Interviewer: The target is a type II toxin-antitoxin system RelE family toxin from unclassified Frankia.

Its sequence is: MKYTFRWRERAVRQLRAIPQPTALALLRALSLLGDDPRRPGSQVKKLAGHEDRYRLRVGDHRLLYEMDDGVLVVLAVGVGHRREVYCGM

The starting minibinder is: EKDYEMSEEEMKAEFVAKFGEGNPVVLESGKTVKITKKILKELRKALKENKGKSFNDFVKLSFKIIEKYA

Modelled complex:
Amino acid sequence: MKYTFRWRERAVRQLRAIPQPTALALLRALSLLGDDPRRPGSQVKKLAGHEDRYRLRVGDHRLLYEMDDGVLVVLAVGVGHRREVYCGM
Amino acid sequence: EKDYEMSEEEMKAEFVAKFGEGNPVVLESGKTVKITKKILKELRKALKENKGKSFNDFVKLSFKIIEKYA
């Protein structure tokens, strides 16, 4: 099962603002999820209070995404430091 | 909230641009690769040649390209 990845423009702007090494690590980790976005051991956690929102963790940074299994889409909705990324939830 | 969603092609371009920020790239192996002009040219060529490839598959391809220089 293969998911299409989409990005909110805000998440792209947030990605631009973080350091290159962290951004590339997040994107690489995200690319590995493409085969199984819920794969055990992928540093993924489902967020409480949301039906289909998850976070991907790399170091002190997070990528927030939502899943839509009906159309096989993963939508990146936020990127940032763990202290900041949840403030817009 | 904003409903502007970046296309996969736009995201692939953003990904390639991130390599050009001048910092060395640390691979999952722990090895470090300096991103030279030659590597950037190769990544930009790959971007043009793989327009039909998904974002995730393009990211995997790009790291394989960089790993050749590790």

Designer: All structures and binding effects here are computational predictions, with no experimental measurements behind them.

Interviewer: What happens with E14H and V59P in the binder?

Designer: Predicted affinity falls, so the start remains the working design. Binder E14, in helix 1, touches target V12 and forms a salt bridge with R16, while binder V59, in helix 3, rests on target S31. The variant cannot be placed reliably. Losing the charge or disrupting the helix with proline could each be responsible.

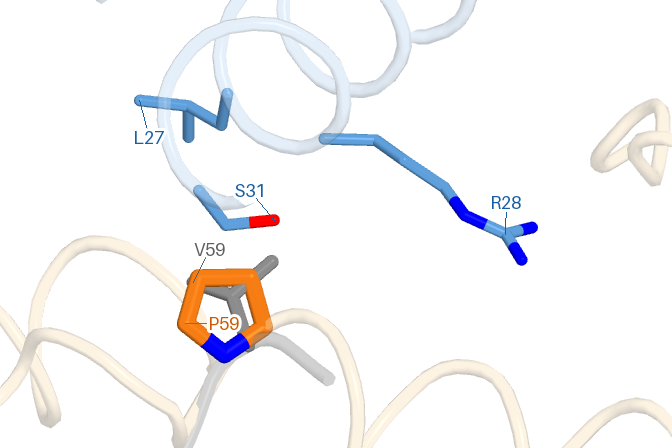
V59P, overlaid on the earlier pose near target L27, R28 and S31, with the old side chain gray, the new one orange and target residues blue. These views use one predicted model apiece and draw its polar contacts as dashes; some don't hold up in repeat predictions, and the text doesn't count them.

Interviewer: What about F63L?

Designer: It is predicted to impair binding and is dropped. Binder F63, in helix 3, lies against target R28, and a flat ring may suit arginine better than leucine does. That is tentative, because the variant's binding position is uncertain.

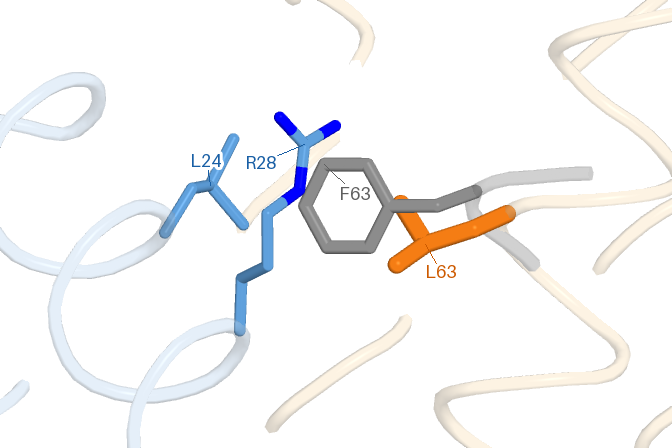
F63L beside target L24 and R28.

Interviewer: And E8R with E67G?

Designer: Predicted affinity is about the same, and neither is kept. Binder E8, in helix 1, only grazes target T4 and F5, while binder E67, in helix 3, pairs with target R28. Neither replacement holds a contact, so that salt bridge appears dispensable.

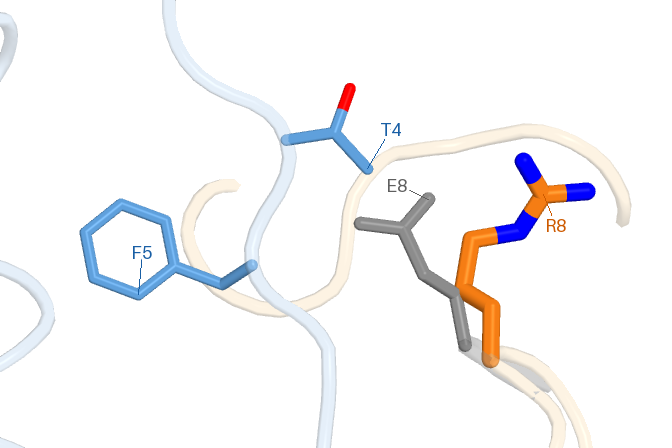
E8R near target T4 and F5.

Interviewer: How do M6Y and N23Q fare?

Designer: Predicted affinity is far higher, and this becomes the working design. Both sit in loops. Binder Y6 keeps methionine's backbone hydrogen bond with target W7 and its packing against E9 and V12, and adds a hydrogen bond to target R16. Binder Q23 retains a backbone bond to target Q20, and binder E8 now engages target F5. Tyrosine looks the likelier cause, though this step cannot separate the two.

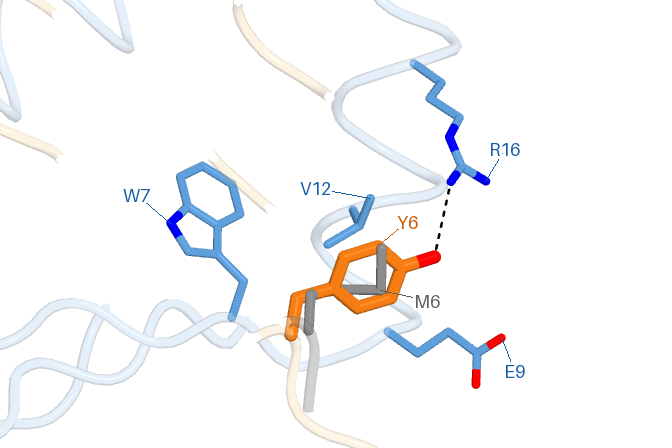
M6Y among target W7, E9, V12 and R16.

Interviewer: What do Y6M and F19Y do?

Designer: Predicted affinity falls sharply, so both are discarded. Methionine gives up the bond to target R16. In helix 1, binder Y19 still touches target L24 and gains a backbone bond to Q20. The missing R16 bond is a plausible cause, but either substitution could contribute.

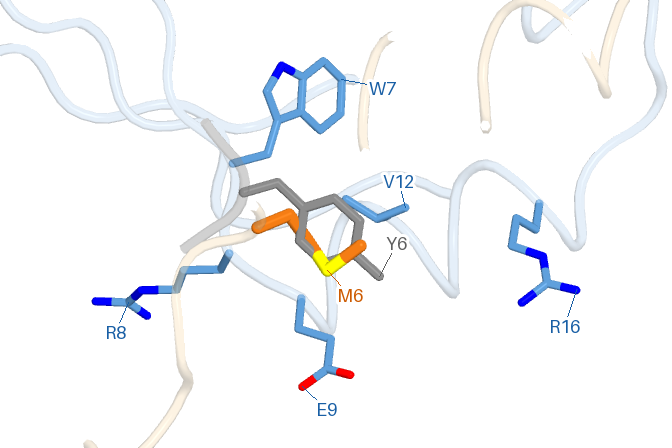
Y6M with target W7, R8, E9, V12 and R16.

Interviewer: And E14P with F55Y?

Designer: The pair greatly underperforms in silico and is dropped. Proline loses the contacts with target V12 and R16 and may distort helix 1; binder Y6 also loses its bond to R16. In helix 3, binder F55 sits against target F5 and L27, which tyrosine only brushes, perhaps because its hydroxyl suits that nonpolar patch poorly.

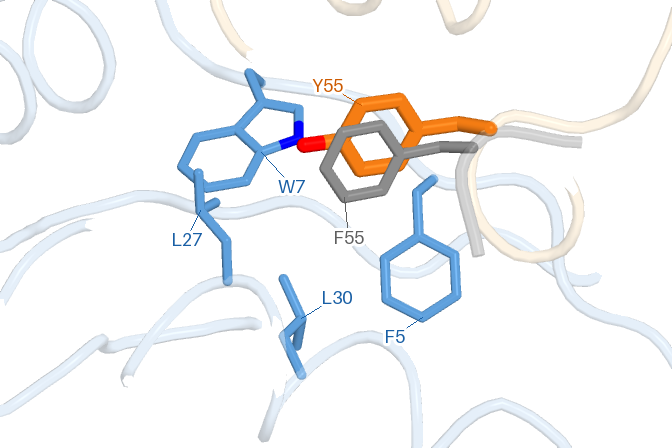
F55Y near target F5, W7, L27 and L30.

Interviewer: What comes of K18F and K60T?

Designer: They are expected to reduce affinity substantially, and neither stays. Binder K18, in helix 1, hydrogen-bonds to the backbone of target L15, R16 and I18, at a helix end where exposed carbonyls suit an amine. Phenylalanine packs there but cannot make those bonds, and the nearby binder loop releases target Q20. Binder K60, in helix 3, loses only a glancing contact with target S31, so I suspect K18F matters more.

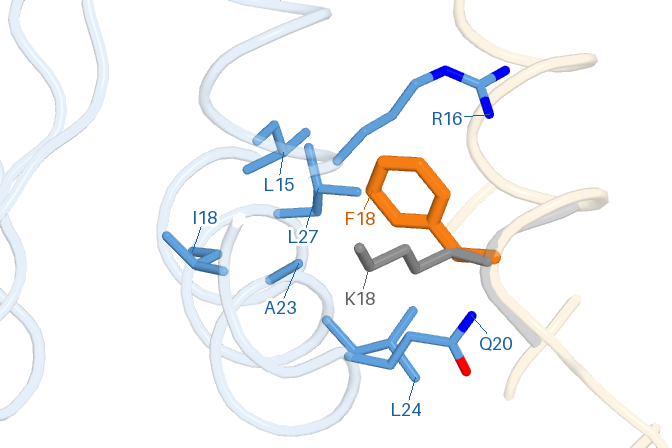
K18F amid target L15, R16, I18, Q20 and L24.

Interviewer: What about Q23N?

Designer: Predicted affinity is essentially unchanged, so Q23 stays. Both residues bond to target Q20 through their backbone. This reversal points to M6Y as the source of the earlier gain.

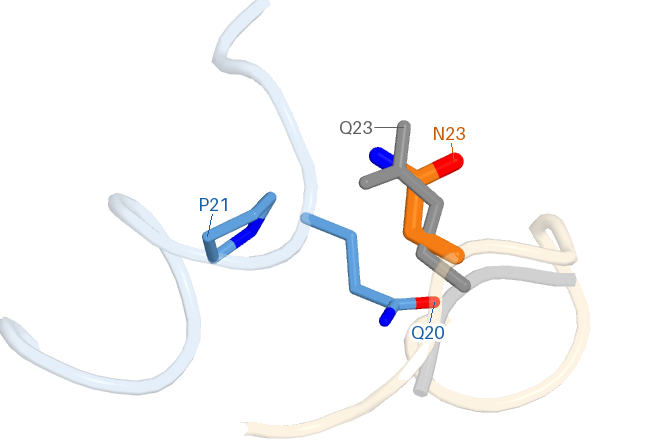
Q23N beside target Q20 and P21.

Interviewer: And F19Y alone?

Designer: Predicted affinity is lower, so F19 stays. Either ring lies against target L24, and the contacts do not explain the loss.

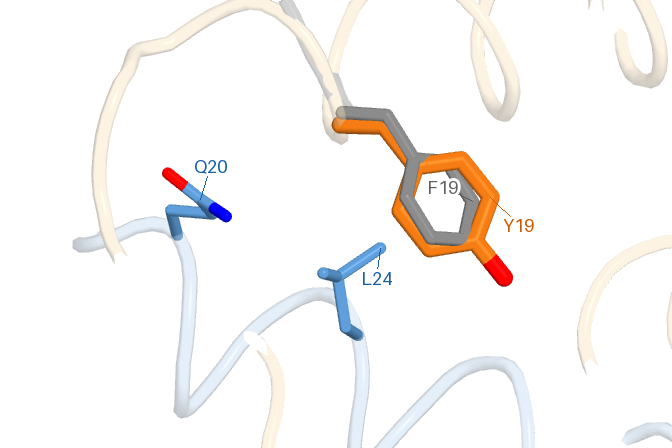
F19Y near target Q20 and L24.

Interviewer: How does Y6I do?

Designer: It underperforms in silico and is set aside. Isoleucine preserves the backbone pairing with target W7 and the packing against E9 and V12, but cannot hydrogen-bond to R16. Nonpolar bulk seems to do only part of tyrosine's job.

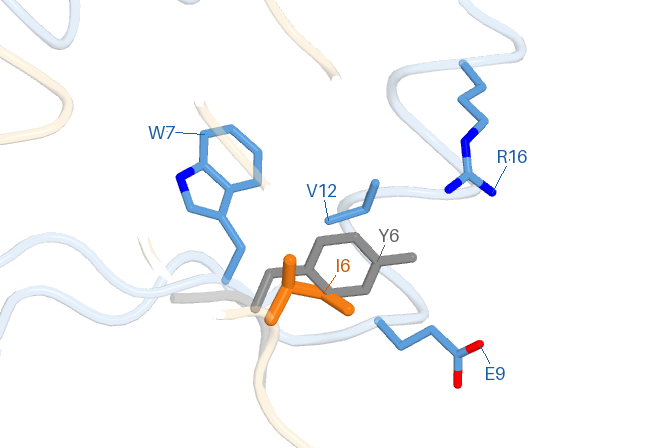
Y6I among target W7, E9, V12 and R16.

Interviewer: What does E8D do?

Designer: Predicted affinity falls, so E8 remains. Aspartate keeps the hydrogen bond to the backbone of target F5, but the shorter side chain no longer rests against T4 and F5.

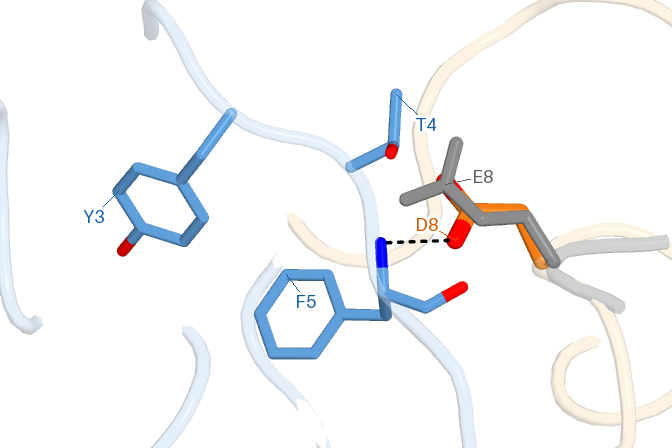
E8D beside target Y3, T4 and F5.

Interviewer: And E8S?

Designer: It performs about equally in silico and is not adopted. Serine also loses that packing, so length alone cannot explain aspartate's result. It adds a backbone-to-backbone bond with target F5, which may compensate.

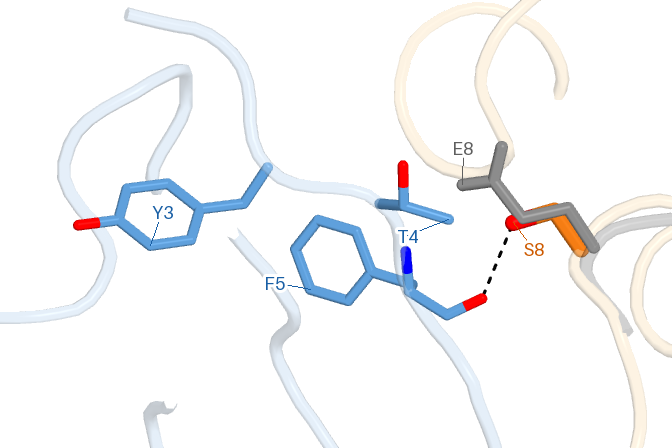
E8S beside target Y3, T4 and F5.

Interviewer: What happens with P24L and F63L?

Designer: This step is predicted to impair binding, and both are dropped. Binder P24, in a loop, skims target Q20, whereas leucine there makes no lasting contact. Binder L63 still meets target R28, but binder K18 loses its bonds to the target's helix end. The harm may be indirect, and I cannot assign it to either substitution.

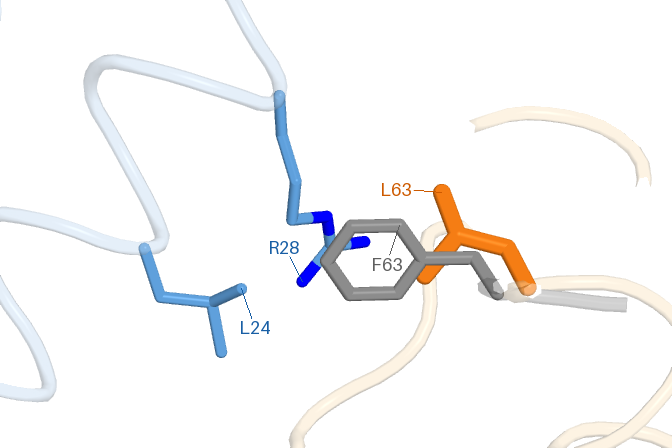
F63L with target L24 and R28.

Interviewer: What about Y6Q?

Designer: Predicted affinity is much lower, so Y6 stays. Glutamine retains only the contact with target V12, losing those with W7, E9 and R16. Polarity alone seems insufficient; tyrosine's ring probably both packs and positions its hydroxyl.

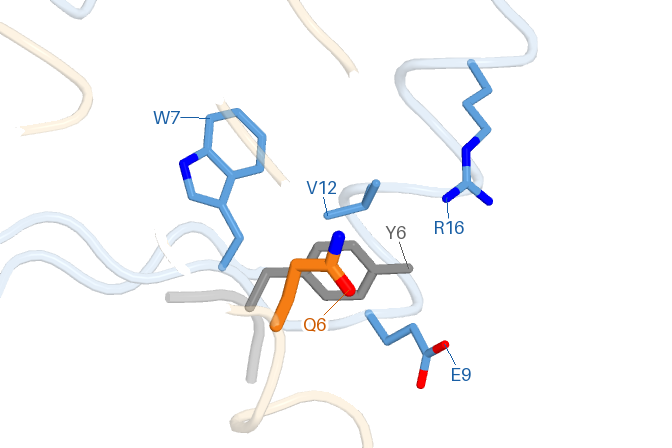
Y6Q among target W7, E9, V12 and R16.

Interviewer: And E1Q with N56Q?

Designer: Predicted affinity rises, and both enter the working design. Binder position 1 has no stable contact either way. In helix 3, binder N56 touches target F5 and S31 and bonds to the S31 backbone. The longer glutamine keeps these and adds hydrogen bonds to target Y3 and the G34 backbone. That suggests N56Q is responsible, though it is not tested alone.

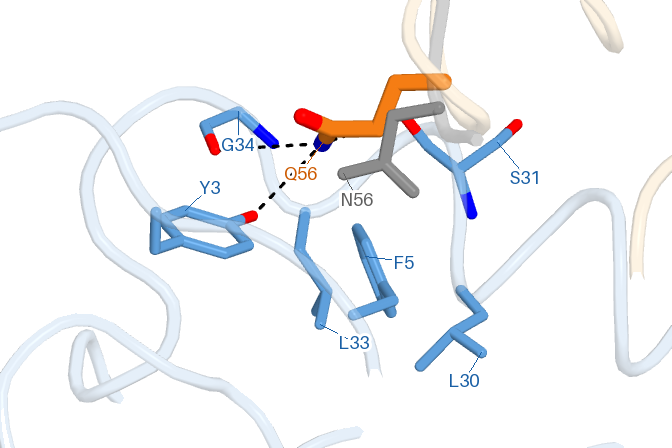
N56Q near target Y3, F5, S31 and G34.

Interviewer: How does F15V fare?

Designer: It is predicted to improve binding and is kept. Binder F15, in helix 1, touches target L24 and L27, while valine reaches only L27. However, binder V25 now meets target L24, and binder K18 and F19 gain backbone bonds to target Q20. The smaller side chain may let its neighbors settle closer.

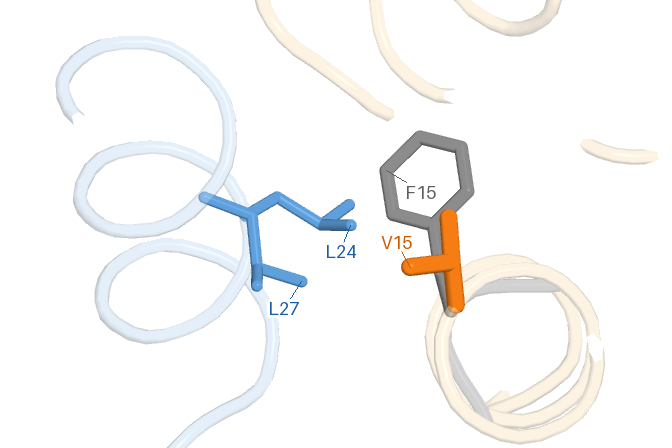
F15V beside target L24 and L27.

Interviewer: Which design is best overall?

Designer: The one carrying E1Q, M6Y, F15V, N23Q and N56Q. Its predicted affinity is far higher than the start's, and its interface is modelled with confidence.

Its sequence is: QKDYEYSEEEMKAEVVAKFGEGQPVVLESGKTVKITKKILKELRKALKENKGKSFQDFVKLSFKIIEKYA

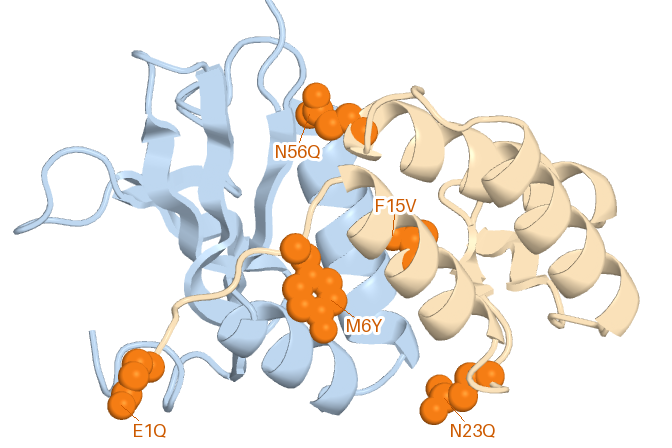
The whole final complex, with the target pale blue, the binder pale orange and side chains that differ from the start as orange spheres.

Interviewer: What does this target want from a binder?

Designer: Most clearly, the predictions favor tyrosine at binder position 6, pairing with the backbone of target W7 while reaching R16. Against target L24 and L27, they favor a small valine at binder position 15 and phenylalanine at 19. Phenylalanine also suits position 63, facing target R28, and glutamate or serine suits position 8, beside target F5.

Paired substitutions give less certain support for binder E14 beside target R16, lysine at 18 capping the target helix, phenylalanine at 55 on the nonpolar patch, and glutamine at 56 reaching the backbone around target S31. Binder position 23 accepts either amide.

The predictions argue against isoleucine or glutamine at binder position 6, aspartate at 8, tyrosine at 19 and leucine at 63. More tentatively, they disfavor prolines in the contacting helices and changes that cost binder K18 its bonds to the target backbone.